Designing a minibinder against an Actinomycetes zinc finger protein

The target is a zinc finger protein from Actinomycetes, or possibly one domain of it.

Target sequence: MSELVLTLAAAQGRSTGTWHAVELHRSPSEVDGACEVAVCGALARVDLDQVWDGADEDSCESCADLVS

Starting binder sequence: SRRLSARARRRMIERVAQRVLDSMIRKYVISPAEAATLFKILVASAQFFLEEGLGAPNEDLIELIQEALPDLSERLVEIVRENLDRVKRVLRQQ

Modelled complex:
């Protein structure tokens, strides 16, 4: 039996400033600063200096629901 | 209440994406793998227009899609480009 370990990054919405959760599938050097598709489907720019926090009021509700 | 709103919004986005995908399948030759990829792109497209506004330039979205999905074939990019106005029209109907 294998256990799936999800590594999540925070990515910021272009116009909203909302933080989204992104599942990392590439190395950090390839994804930092890059546009990625968030778990909710939004296009957002990864910032590896930010930590995903689903409880933050600036965090996307759909992402928080999907990763919780 | 906020969870119900987020889930309702997500269901609406997926409904829009599926409706546009269904029209693409009738027009183009699309493999099941391509359809799965297109569905993901259509979800992202609908959400982009909801966040940025229906007046946002289609080419801004295309640029972001290509950055997020760098292996996307030029054929699939063109299919998406040809259908972004339909995404906007279907969103207006919601």
């Amino acid at each position: 039996m294998s256990e799936l370990v999800l590594t999540l990054a925070a990515a910021q919405g272009r116009s909203t400033g909302t933080w989204h959760a992104v599942e990392l599938h590439r190395s950090p050097s390839e994804v930092d600063g890059a546009c990625e598709v968030a778990v909710c489907g939004a296009l957002a720019r990864v910032d590896l200096d930010q930590v995903w926090d689903g409880a933050d009021e600036d965090s996307c509700e759909s992402c928080a629901d999907l990763v919780s | 209440s906020r969870r119900l709103s987020a889930r309702a919004r997500r269901r609406m986005i997926e409904r829009v994406a599926q409706r546009v995908l269904d029209s693409m399948i009738r027009k183009y030759v699309i493999s099941p793998a391509e359809a799965a990829t297109l569905f993901k792109i259509l979800v992202a497209s609908a959400q982009f227009f909801l966040e940025e506004g229906l007046g946002a330039p289609n080419e801004d979205l295309i640029e972001l899609i290509q950055e997020a999905l760098p292996d996307l074939s030029e054929r699939l990019v063109e299919i998406v480009r040809e259908n972004l106005d339909r995404v906007k029209r279907v969103l207006r109907q919601q």

Every structure and every change in binding described here is a computed prediction, with no measurement to confirm it.

1. Q: If the Q47D/A68I mutant were built, would it beat the starting binder, our working design? A: Probably not; it is predicted to fall far short. Binder Q47 rests against target A42, and binder A68 against target C35 and E36. The mutant cannot be placed reliably on the target. A new charge at 47 or extra bulk at 68 could be responsible, but the pair leaves that open.

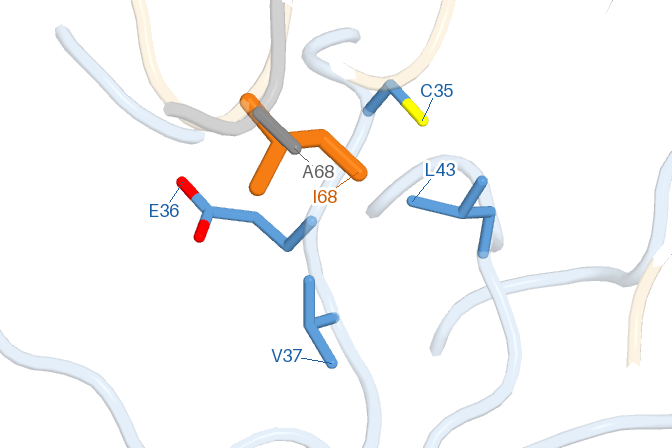
A68I overlaid on the earlier pose, with the old side chain gray, the new one orange, and target C35, E36, V37 and L43 blue. Each close-up shows one of several predicted models, with close polar atoms joined by dashes; the description keeps to bonds found in a majority of the models.

2. Q: Could you say whether A6L with A44Y is favourable for binding? A: No, it is computed to be strongly unfavourable. Binder A6 touches target E61 and binder A44 touches target L43; with both enlarged, no dependable binding arrangement emerges. Alanine lets a helix approach closely, so crowding at either site is a plausible cause.

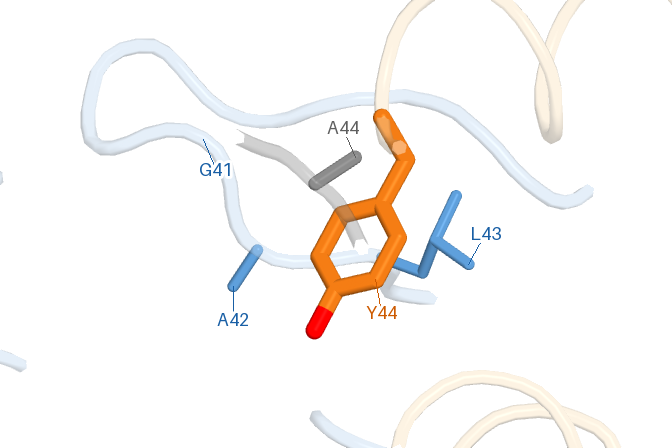
A44Y, with target G41, A42 and L43.

3. Q: Does the L64I mutant retain less affinity than the working design? A: Yes, far less is predicted. L64, in the binder's third helix, lies against target C35, whereas the mutant's placement is uncertain. Isoleucine is just as large but branches nearer the backbone, which suggests that shape matters here as well as hydrophobicity.

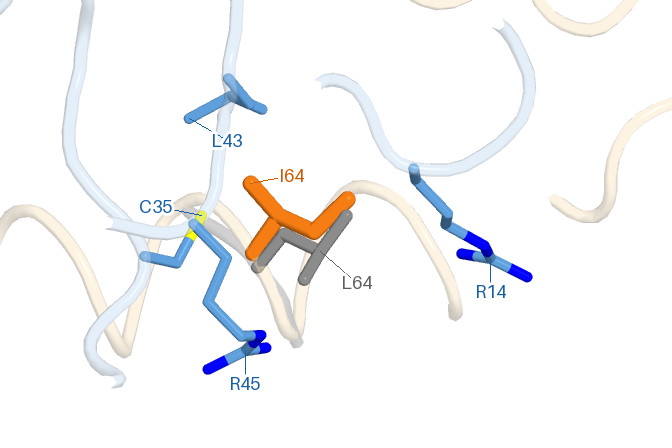
L64I overlaid on the earlier pose, with target R14, C35, L43 and R45.

4. Q: Would an E52R mutant outdo the working design? A: Probably not; its modelled binding is far worse. E52, in the binder's second helix, hydrogen-bonds to both the backbone and side chain of target S15. Arginine yields no trustworthy complex, perhaps because it replaces an acceptor with a donor and brings positive charge near target R14.

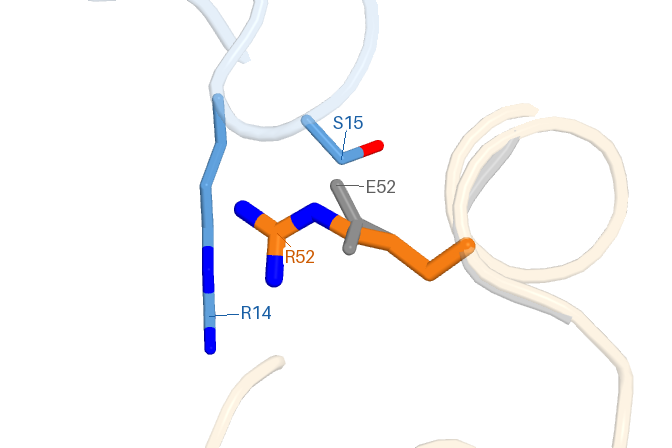
E52R overlaid on the earlier pose, with target R14 and S15.

5. Q: Is E67D a favourable change for binding? A: No, the prediction is highly unfavourable. Binder E67 rests on target C35, hydrogen-bonds to its backbone and forms a salt bridge with target R45. Aspartate keeps the charge, yet the mutant cannot be positioned with confidence. A side chain one carbon shorter may be unable to reach those partners.

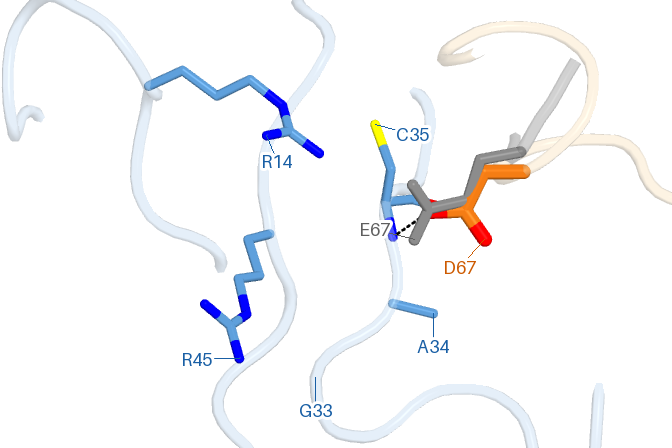
E67D, with target R14, G33, A34, C35 and R45.

6. Q: Does the E51D mutant hold less affinity than the working design? A: No, it is predicted to hold more. Binder D51 keeps the contact E51 makes with target T16 and adds a hydrogen bond from its own backbone to target S15. Next door, binder E52 gains packing and a salt bridge with target R14. The shorter side chain may let the helix settle closer to this loop. E51D joins the working design.

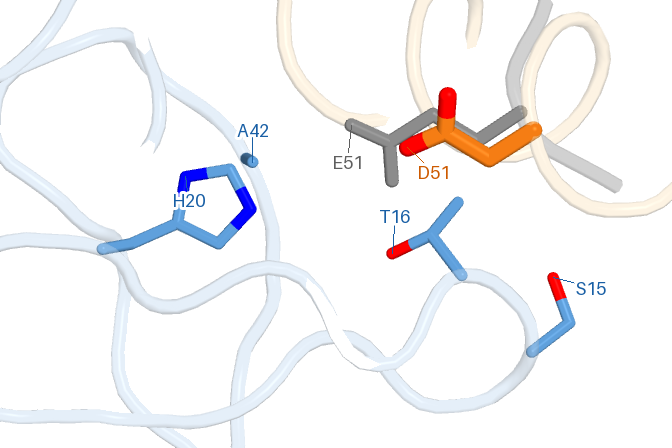
E51D, with target S15, T16, H20 and A42.

7. Q: Suppose we built L69I: would it bind better than the working design? A: Probably not; they are computed to be about even, so L69 stays. Neither side chain at this binder loop position keeps a steady contact with the target, which probably explains the indifference.

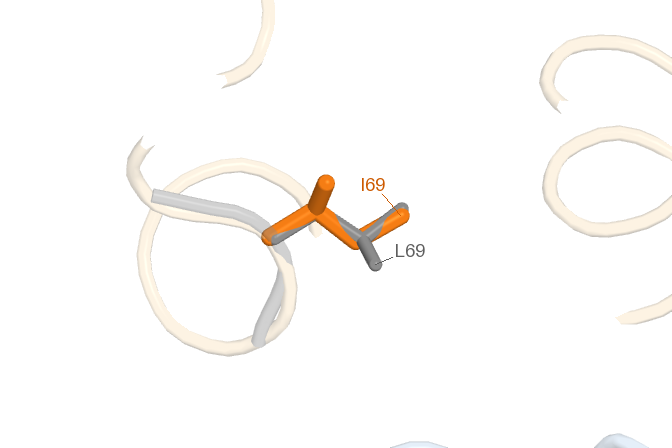
L69I, with no target residue close enough to draw.

8. Q: Would you call A33S favourable for binding? A: It is predicted to be roughly neutral, and is not kept. Position 33 lies in the binder's second helix, but neither alanine nor serine engages the target consistently. The added hydroxyl appears to find no partner there.

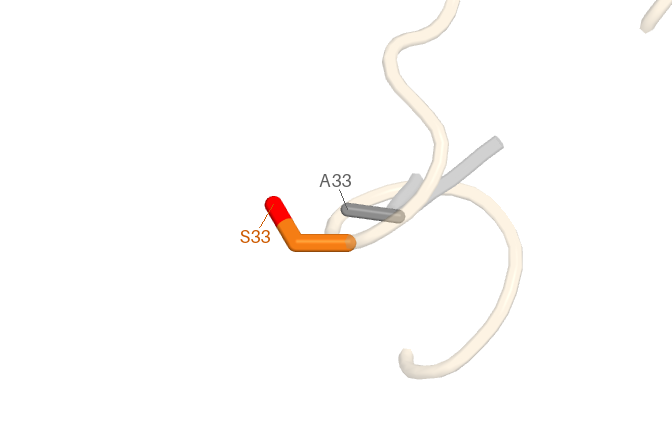
A33S, with no target residue near enough to show.

9. Q: Does the R2P/D60L mutant retain less affinity than the working design? A: No, its predicted affinity is higher, and both mutations are carried forward. Binder R2, which pairs with target E61 in the starting design, by now has no lasting contact, and neither does P2. Binder D60 gives up a salt bridge with target R14, which L60 only grazes. These contacts do not explain the gain, and neither mutation can claim it alone.

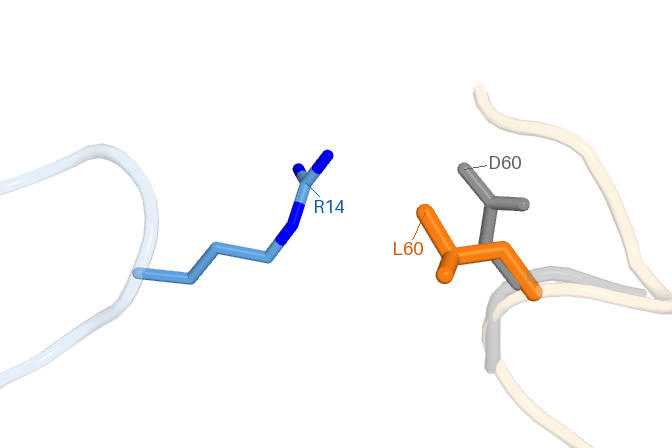
D60L, with target R14.

10. Q: If V43Q and A68W were made together, would they beat the working design? A: Probably not; binding is expected to fall far short. Binder V43 brushes target C40 and G41, while binder A68 sits against target C35 and E36. The mutant has no reliable placement. Tryptophan may overfill the space at 68, as isoleucine may have, but neither is tested alone.

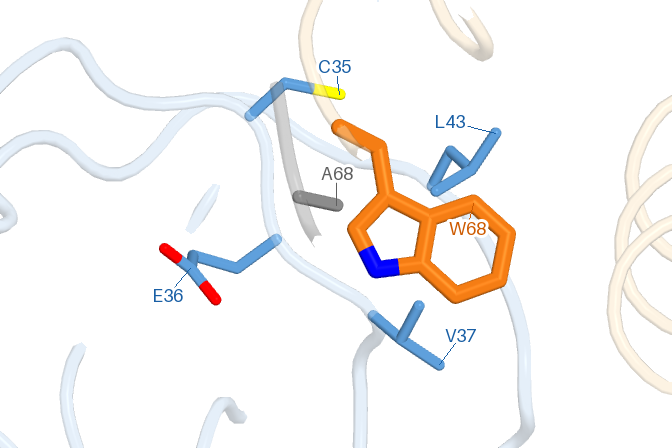
A68W, with target C35, E36, V37 and L43.

11. Q: Can you tell whether Q47N favours binding? A: Yes, the prediction is favourable, and it enters the working design. Binder N47 lies against target A42 just as glutamine does, and binder V43 now settles onto target G41. Shortening the side chain while keeping a neutral amide may bring the helix nearer this target strand.

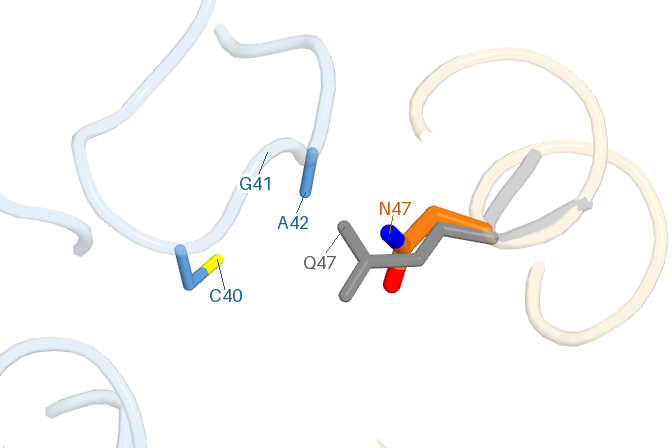
Q47N, with target C40, G41 and A42.

12. Q: Is the E52L/L61I mutant left with less affinity than the working design? A: Yes, much less, by prediction. Binder E52 has a salt bridge to target R14 and hydrogen bonds to target S15, while binder L61 only skims target L43. No credible complex emerges for the mutant. Leucine's side chain cannot make those polar bonds, so E52L is the likelier cause, although L61I may contribute.

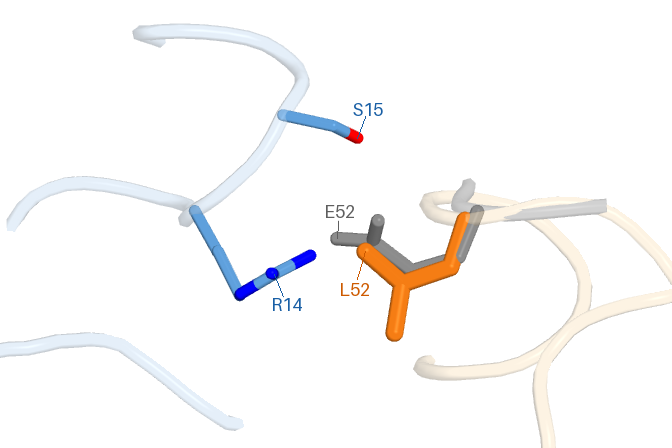
E52L overlaid on the earlier pose, with target R14 and S15.

13. Q: Would a V43R/L61F mutant surpass the working design? A: Probably not; its computed binding is worse. Binder F61 meets target L43 more fully than leucine does, but binder R43 trades valine's packing against target G41 for glancing contact with C40 and G41. Elsewhere, binder A44 loses target L43, binder A68 loses target C35, and binder E52 loses its bond to the backbone of target S15. The added bulk may lever the helices out of position.

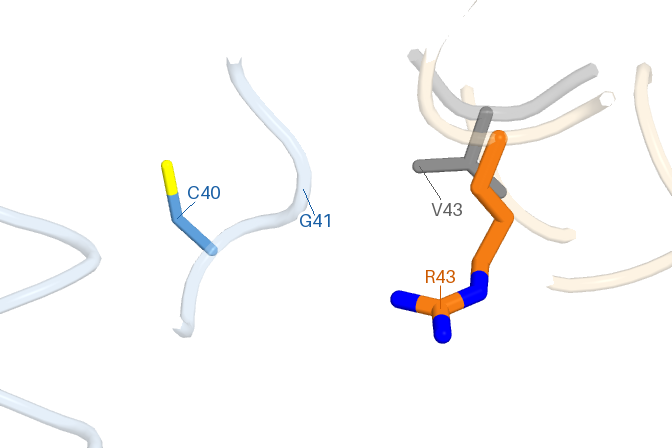
V43R, with target C40 and G41.

14. Q: Is A44M together with L60S a favourable change? A: No, it is modelled as very unfavourable for binding. Binder M44 keeps alanine's contact with target L43 and also reaches target V37. Binder S60 loses leucine's faint touch on target R14, and binder V43 comes off target G41. Methionine may act as a wedge, though its effect cannot be separated from serine's.

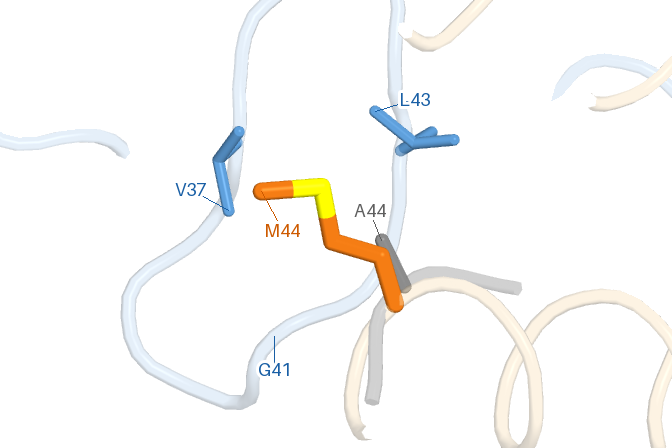
A44M, with target V37, G41 and L43.

15. Q: Does K40D leave less affinity than the working design has? A: Yes, the predicted loss is large. Binder K40 leans on target V37, which D40 hardly reaches, and binder V43 again loses its packing against target G41. Lysine's long hydrocarbon stem probably suits valine better than a short carboxylate does, though the charge reversal may also matter.

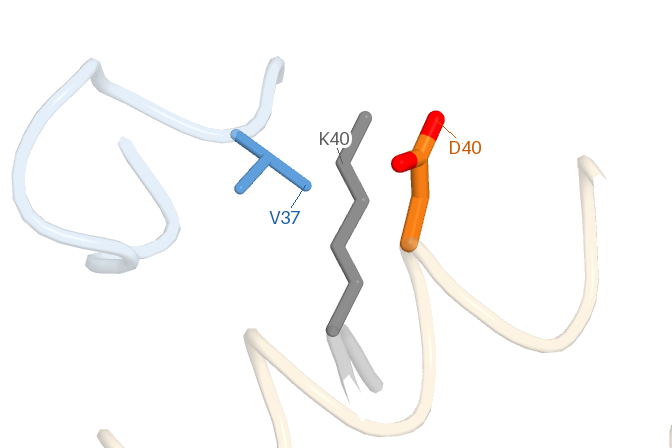
K40D, with target V37.

16. Q: Assuming E74P were built, would it beat the working design? A: Probably not; predicted binding is about the same, so E74 stays. This position in the binder's fourth helix has no persistent target contact before or after. Proline often disturbs helices, but any such cost does not show in this comparison.

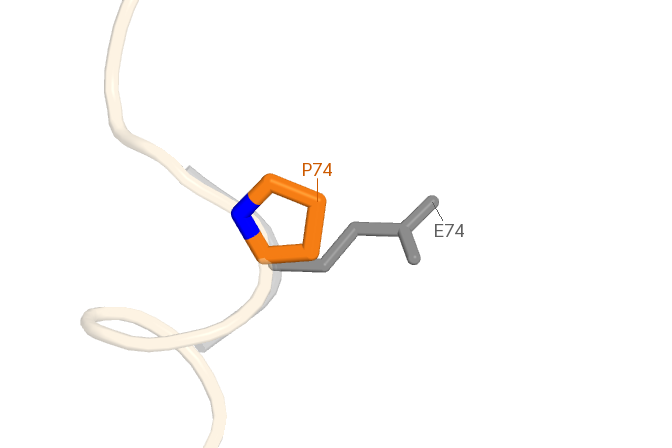
E74P, with no target residue close enough to draw.

17. Q: Would you judge E67M favourable for binding? A: No, it is computed to be unfavourable. Binder M67 still rests on target C35 but lacks glutamate's hydrogen bond to that backbone and its salt bridge with target R45. Taken with E67D, this suggests that the position needs both reach and a carboxylate.

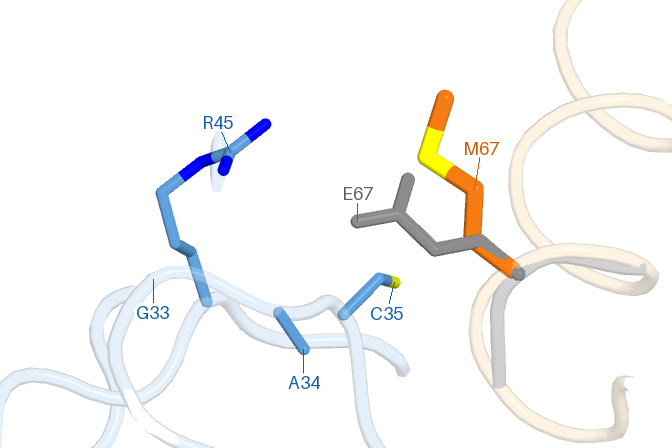
E67M, with target G33, A34, C35 and R45.

18. Q: Does the E52H mutant keep less affinity than the working design? A: Yes, it is expected to keep far less. Binder H52 touches and hydrogen-bonds to target S15, but glutamate's bond to the S15 backbone and salt bridge with target R14 are gone. Binder D51 also loses its backbone bond to target S15. Polarity alone seems insufficient to hold this loop.

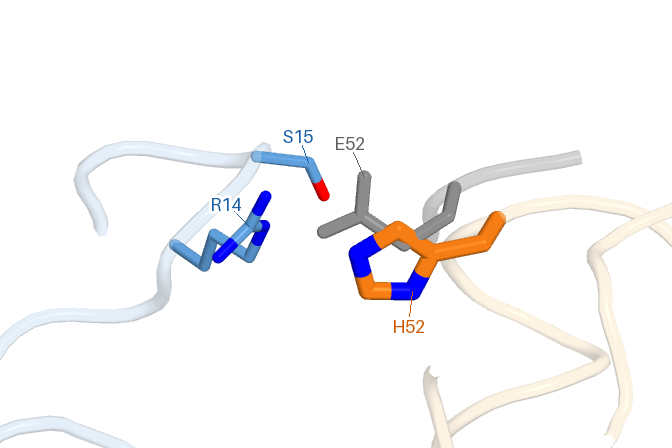
E52H, with target R14 and S15.

19. Q: Would a D51E mutant bind better than the working design? A: Probably not; it is predicted to fall short. Binder E51 still touches target T16 but loses the backbone hydrogen bond to target S15, and binder E52 loses its bond to the S15 backbone. This reversal supports the idea that the shorter acid helps seat both binder residues.

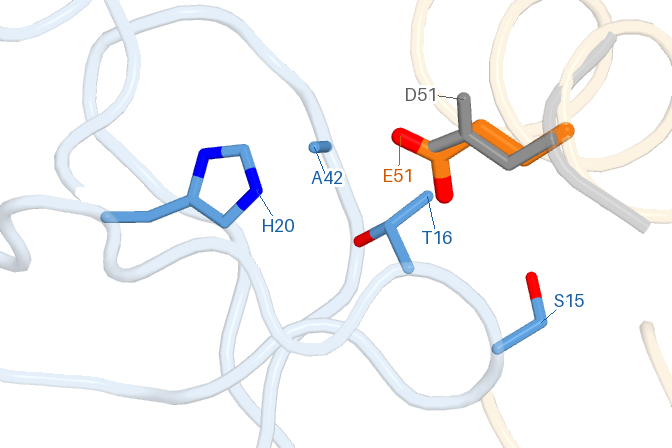
D51E, with target S15, T16, H20 and A42.

The best design overall is mutant 11, which carries R2P, Q47N, E51D and D60L. It is predicted to bind far better than the starting design, and its interface is modelled with confidence.

Final binder sequence: SPRLSARARRRMIERVAQRVLDSMIRKYVISPAEAATLFKILVASANFFLDEGLGAPNELLIELIQEALPDLSERLVEIVRENLDRVKRVLRQQ

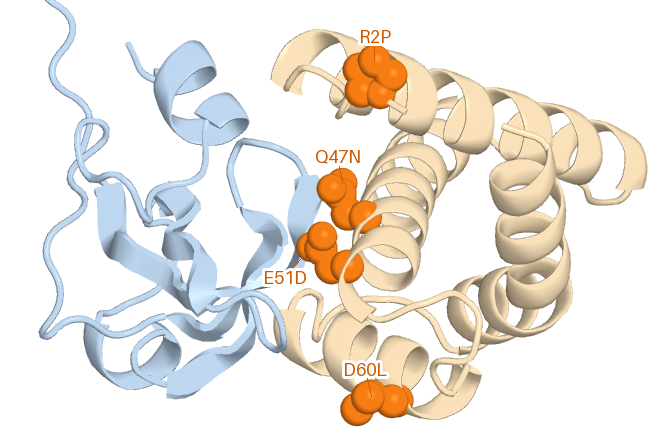
The final complex, with the target pale blue, the binder pale orange and the side chains that differ from the start as orange spheres.

What, then, does this target want from a binder? The predictions favour two glutamate anchors: binder E52 for target R14 and S15, and binder E67 for target R45 and the C35 backbone. They also favour short polar side chains at binder 47 and 51, with asparagine against target A42 and aspartate beside target S15 and T16.

Around these, the predictions favour a close fit: a long lysine at binder 40 against target V37, valine at 43 against target G41, and leucine at 64 against target C35. Alanines at binder 6, 44 and 68 meet target E61, L43 and C35/E36 respectively. The case for keeping those alanines and V43 rests on paired mutations, as does the benefit of P2 and L60.

The predictions argue against replacing either glutamate anchor, putting aspartate at 40 or isoleucine at 64, or adding bulk where the helices lie close to the target, even when it brings a new contact. The mutations tried away from the interface, at binder 33, 69 and 74, make little predicted difference.